The starting design was a nanobody modelled against the helices of Mini-ribonuclease 3 from a Clostridia bacterium, with all three CDR loops in contact. Structures and outcomes alike were computed, not measured: each ranking reflects how favorable the predicted interface looked.

Target: MENKEINSLSPLVWAYLGDAVFELMVRAHLVRQGWQKLEDLHRQTTALVNAGAQADLLQSLHGFLSVDEEDLVRRGRNMKSQVPKNISMGEYRLSTGFEALLGYLYLSGKQERLAEIFAYLLEVRGHEK

Starting design: QVQLQESGGGSVQAGGSLTLSCAASGYTESLLTYGWFRQAPGKENEGVAAILEIFGTLTYADSVKGRFTISRDNAKDTVYLRMNSLKPEDTAIYYCASARGGDLDPEKYDYWGQGTQVTVSS

The predicted pose of the binder on its target:
Amino acid sequence: MENKEINSLSPLVWAYLGDAVFELMVRAHLVRQGWQKLEDLHRQTTALVNAGAQADLLQSLHGFLSVDEEDLVRRGRNMKSQVPKNISMGEYRLSTGFEALLGYLYLSGKQERLAEIFAYLLEVRGHEK
Amino acid sequence: QVQLQESGGGSVQAGGSLTLSCAASGYTESLLTYGWFRQAPGKENEGVAAILEIFGTLTYADSVKGRFTISRDNAKDTVYLRMNSLKPEDTAIYYCASARGGDLDPEKYDYWGQGTQVTVSS
Repeated sequence: MENKEINSLSPLVWAYLGDAVFELMVRAHLVRQGWQKLEDLHRQTTALVNAGAQADLLQSLHGFLSVDEEDLVRRGRNMKSQVPKNISMGEYRLSTGFEALLGYLYLSGKQERLAEIFAYLLEVRGHEK
Repeated sequence: QVQLQESGGGSVQAGGSLTLSCAASGYTESLLTYGWFRQAPGKENEGVAAILEIFGTLTYADSVKGRFTISRDNAKDTVYLRMNSLKPEDTAIYYCASARGGDLDPEKYDYWGQGTQVTVSS
């Protein structure tokens, strides 16, 4: 997909795709780590992909993203949308910014950058224990 | 921390086959890319093959496409480079490398093995 075409999409469309991209990366990672029971896979996946977790993960990317990537996050955060019940406005906007970044990178073919970001987040999560 | 150790190098006649192994140890959870690189005498380090684990993407240098295969075993602790139809031009020290994310660009890789010599005689 050409950059001009990607840039013409709403940041909410980027986030729509980014939701699936992040879930794929989390699920693939957990399976590779040896998790086999479906109940455990669901629990571990949900712990990482919920809006609050994504908001925390986005905050962990401070200083790791390029200027252009920070702009993608900002554009996703700034979109007006209906906030689902049970989620704070702040968490929802941050999660939308996080997903917009990932969706844009995926549409742009930046698979190695997506992997680099995900690996960094795994490292930060591991250090917080 | 993270250590990579290559094995399986050696001497072979042109047209022959060799399989290199790379054993990874230490904290490897966030190593989502493994690559094979090679350096011939007097030449720069060049990317040969890479596997981006999270998406299952395989990348090959044009010079080895159809002849070399990168793979990883089910245990996720060993990466292989199966080299078929070897040519004298493939003679080099082969390095295993790993990174959070990467392709055939050696500057993107954080961890490197010591290298294993591959010599292909005509």

Numbering runs sequentially along each chain, without an antibody numbering scheme. The binder's CDR1 lay against the target's His29, Phe118 and Ala119, and CDR2 covered a largely nonpolar patch around the target's Met25 and Leu114. CDR3 faced an acidic stretch formed by the target's Glu112, Glu116 and Glu123. Every change below was made in the binder, on the best design so far.

The first variant was Phe55Tyr in CDR2, where the phenylalanine had packed against the target's Met25, Gln111 and Leu114. It ranked far worse, and no reliable binding mode was predicted. Tyrosine adds only a hydroxyl, which may have lacked room or a hydrogen-bonding partner in this patch.

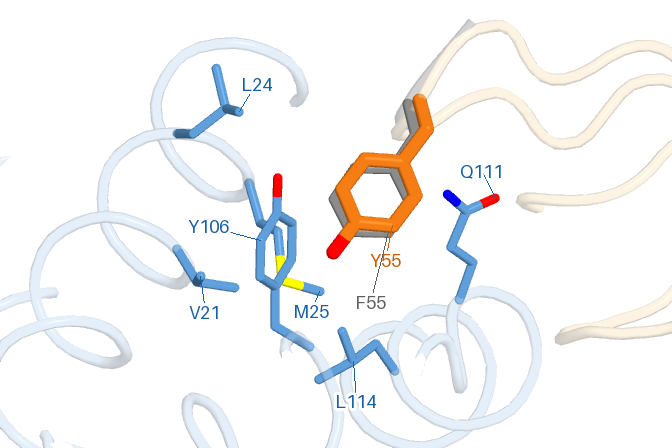
Phe55Tyr, with the old side chain in gray, the new one in orange and target residues, including Met25, Gln111 and Leu114, in blue. Dashes in these pictures mark polar contacts in a single prediction; some don't hold up in repeat predictions, and the text doesn't count them.

Arg100Ile replaced a CDR3 arginine that had rested on the target's Glu116 and Ala119 and formed a salt bridge with Glu123. This variant ranked far worse and could not be placed with confidence. A branched hydrocarbon probably made a poor neighbor for the glutamates.

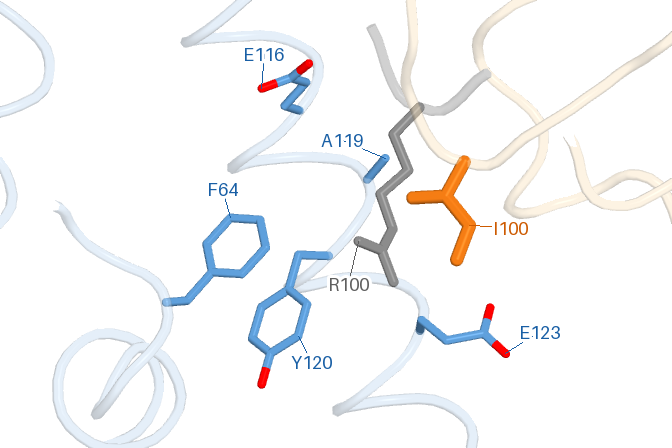
Arg100Ile beside the target's Glu116, Ala119 and Glu123.

Leu32Trp + Asp103Gly altered two loops. In CDR1, the leucine had touched the target's Ala115, Phe118 and Ala119; in CDR3, the aspartate had sat near the like-charged Glu112 of the target. The pair ranked better and was carried forward. The tryptophan spanned the target's His29, Arg32, Phe118, Ala119 and Leu122, while the glycine backbone hydrogen-bonded to Glu112. Nearby, the binder's Phe55 gained contact with the target's Leu24, though its Glu29 and Ile54 each lost an interaction with His29. Broader packing and relief of charge repulsion were both plausible, and this variant could not separate them.

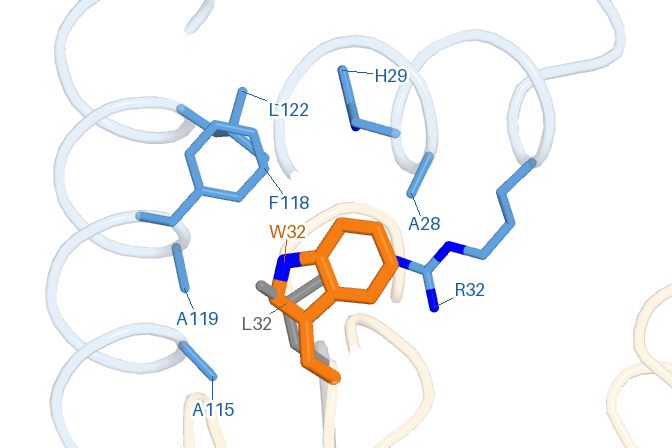
Leu32Trp among the target's His29, Arg32, Phe118, Ala119 and Leu122.

Ile54Asn changed a CDR2 residue that had lain on the target's Met25 and Phe118. The ranking fell steeply, and the complex became uncertain. A polar amide pays to shed its water and likely gained little in return from these nonpolar neighbors.

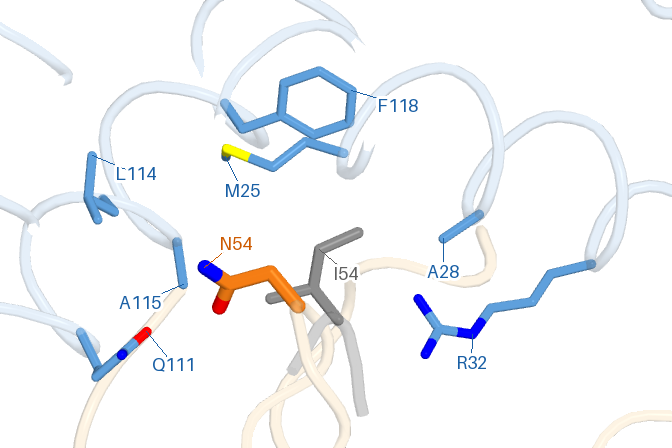
Ile54Asn near the target's Met25 and Phe118.

Arg100Ser returned to the arginine paired with the target's Glu123. It ranked worse. The serine only grazed the target's Ala115, Glu116 and Ala119, and the salt bridge was gone. Taken with the isoleucine result, this suggested that the position needed both length and positive charge.

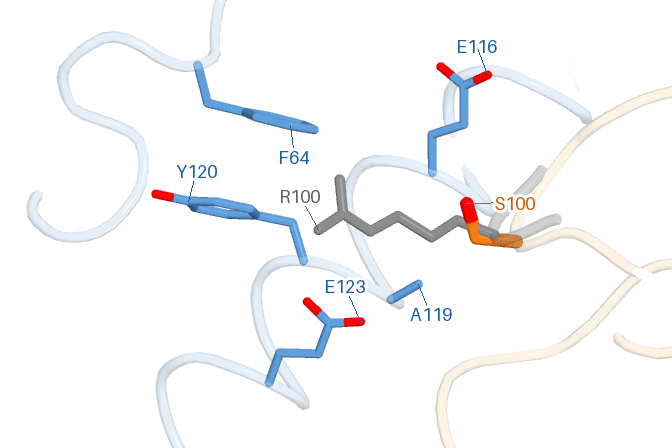
Arg100Ser beside the target's Glu116, Ala119 and Glu123.

Leu52Phe enlarged a CDR2 side chain that had fitted against the target's Gln111, Glu112 and Ala115. The result ranked far worse, without a trustworthy model of the complex. The rigid ring may have been too bulky so close to the helix.

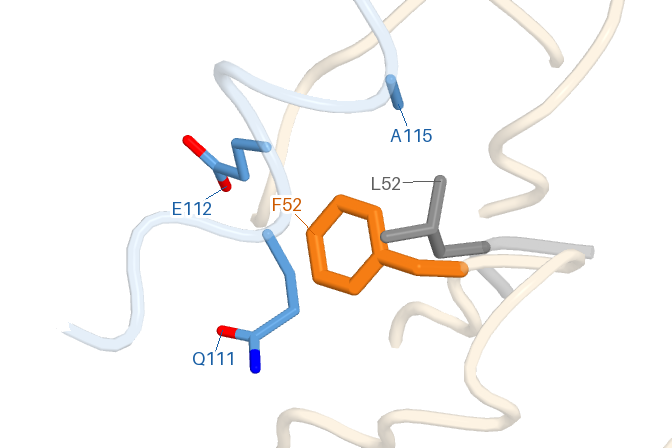
Leu52Phe facing the target's Gln111, Glu112 and Ala115.

Leu52Lys put a positive charge at the same position, next to the target's Glu112. It also ranked far worse, with no convincing placement. Despite the nearby acid, the site seemed to depend on leucine's compact nonpolar shape.

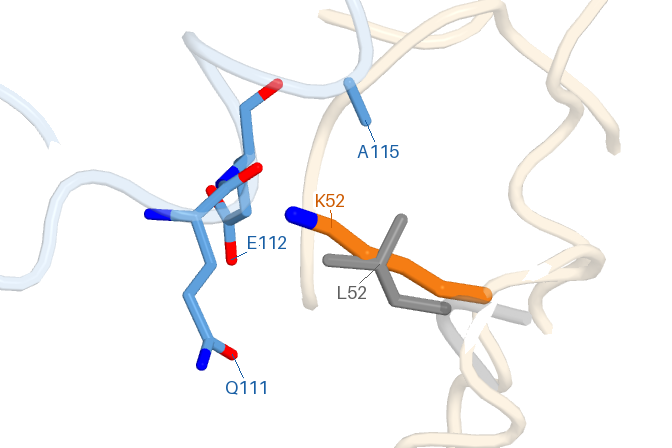
Leu52Lys laid onto the earlier design's pose, with the target's Gln111, Glu112 and Ala115.

Thr28Ile + Leu52Val combined a change in CDR1, where the threonine had just brushed the target's Arg32, with a shortening of that same leucine. Together they ranked far worse and left the binding mode unresolved. Valine may have fallen short of the helix, but the change at position 28 could also have been responsible.

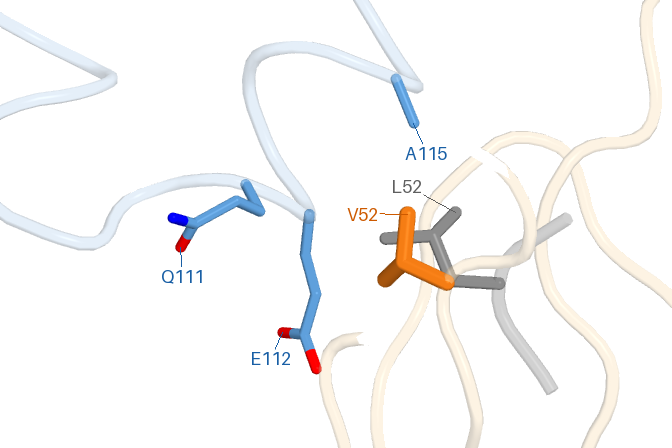
Leu52Val opposite the target's Gln111, Glu112 and Ala115.

Ile54Met substituted an unbranched side chain for the isoleucine on the target's Met25 and Phe118. This variant ranked better and became the best design so far. The methionine kept both contacts and added the target's Ala115, which the binder's Trp32 now also touched. Unlike asparagine, it preserved the nonpolar character, and its flexibility probably allowed a closer fit.

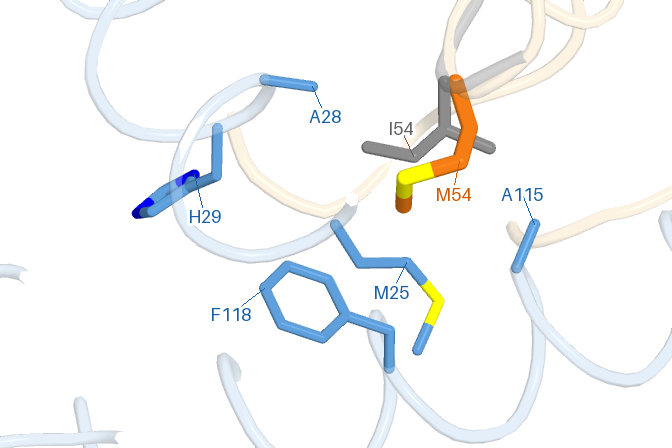
Ile54Met among the target's Met25, Ala115 and Phe118.

Trp32Leu restored the original CDR1 residue in place of a ring that by then touched the target's His29, Arg32, Ala115 and Phe118. It ranked far worse. The leucine reached only Ala115 and Ala119, and the backbone hydrogen bonds from the binder's Glu29 and Leu31 to the target's Arg32 disappeared. Since Gly103 remained, this isolated the value of the tryptophan, which seemed both to fill the site and to hold its loop in position.

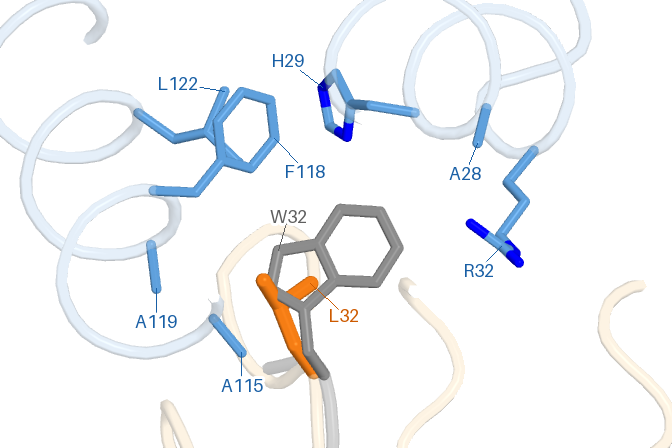
Trp32Leu among the target's His29, Arg32, Ala115, Phe118 and Ala119.

Gly102Phe added a ring to CDR3 where the glycine had made only glancing contact with the target's Glu112. The variant ranked far worse and found no dependable position on the target. The loop may have needed glycine's small size or backbone freedom.

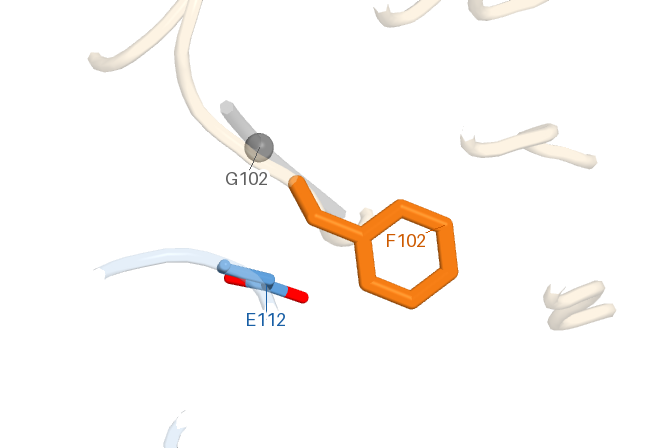
Gly102Phe laid onto the earlier design's pose, near the target's Glu112.

Leu31Asn changed a CDR1 residue whose backbone had hydrogen-bonded to the target's Arg32. A far worse ranking followed, with an uncertain complex. Asparagine could make the same backbone bond, so the contact did not explain the loss; the leucine may have supported the loop's shape.

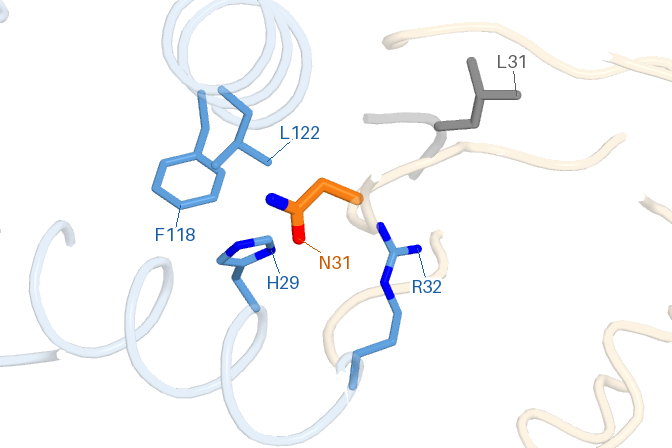
Leu31Asn laid onto the earlier design's pose, with the target's His29, Arg32, Phe118 and Leu122.

Tyr27Thr + Thr28Gln altered the edge of CDR1. The tyrosine had made no lasting contact with the target, and the threonine had only grazed its Arg32. The pair ranked better and was kept. Neither new residue touched the target more than its predecessor. Elsewhere, the binder's Arg100 gained a salt bridge with the target's Glu116, while its Gly103 lost the hydrogen bond to Glu112. The effect was perhaps indirect and could not be assigned to either change.

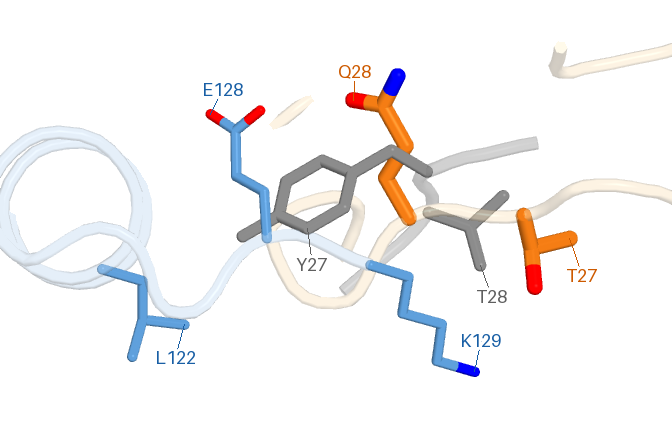
Tyr27Thr + Thr28Gln, with the target's Leu122, Glu128 and Lys129.

Leu52Phe + Gly102Asn replaced the leucine on the target's Gln111, Glu112 and Ala115 and the glycine beside Glu112. This combination ranked far worse, and no credible complex emerged. Phenylalanine had already fared as poorly alone, so little could be learned about the asparagine.

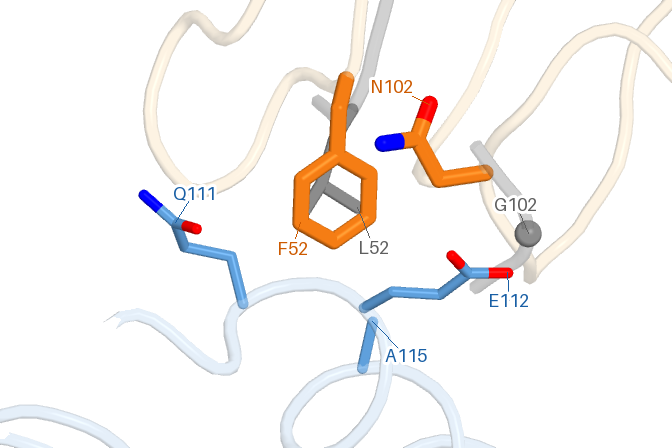
Leu52Phe + Gly102Asn near the target's Gln111, Glu112 and Ala115.

Trp32Tyr + Thr57Ala exchanged the ring lying on the target's Ala28, His29, Arg32, Ala115 and Phe118 and removed a CDR2 threonine that had hydrogen-bonded to the target's Gln111. The variant ranked far worse, with its placement in doubt. Reduced packing, the loss of the threonine's hydroxyl or both could have been the cause.

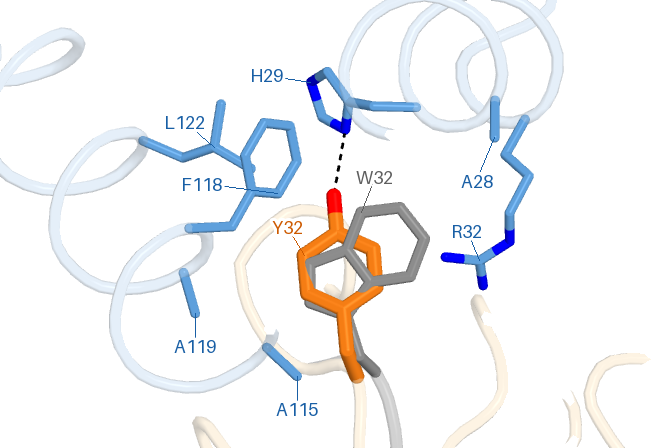
Trp32Tyr among the target's Ala28, His29, Arg32, Ala115 and Phe118.

The best design overall carried Tyr27Thr + Thr28Gln + Leu32Trp + Ile54Met + Asp103Gly. It ranked far better than the start, although its predicted interface was only moderately confident.

Final design: QVQLQESGGGSVQAGGSLTLSCAASGTQESLWTYGWFRQAPGKENEGVAAILEMFGTLTYADSVKGRFTISRDNAKDTVYLRMNSLKPEDTAIYYCASARGGGLDPEKYDYWGQGTQVTVSS

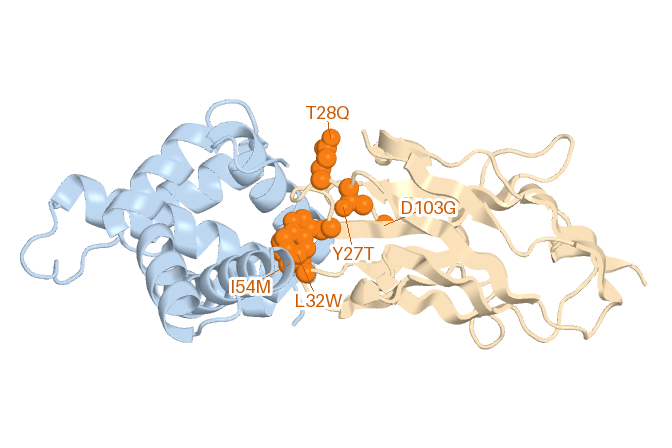
The whole final complex, with the target in pale blue, the binder in pale orange and side chains that differ from the start as orange spheres.

The predictions favored a closely fitted nonpolar core in the binder: a broad tryptophan at position 32 and a flexible methionine at 54 around the target's Phe118, phenylalanine at 55 against Met25 and Leu114, and leucine at 52 against Ala115. Around that core, they favored a long, positive side chain at 100 facing the target's Glu116 and Glu123, and retention of Leu31 and Gly102. The binder's Glu53 paired with the target's Arg32, Thr57 with Gln111 and Lys108 with Glu116, though none was tested alone. The predictions argued against added polar groups at 54 and 55, bulk or charge at 52, a smaller residue at 32 and a large one at 102, and, less certainly, against an acid at 103 beside the target's Glu112.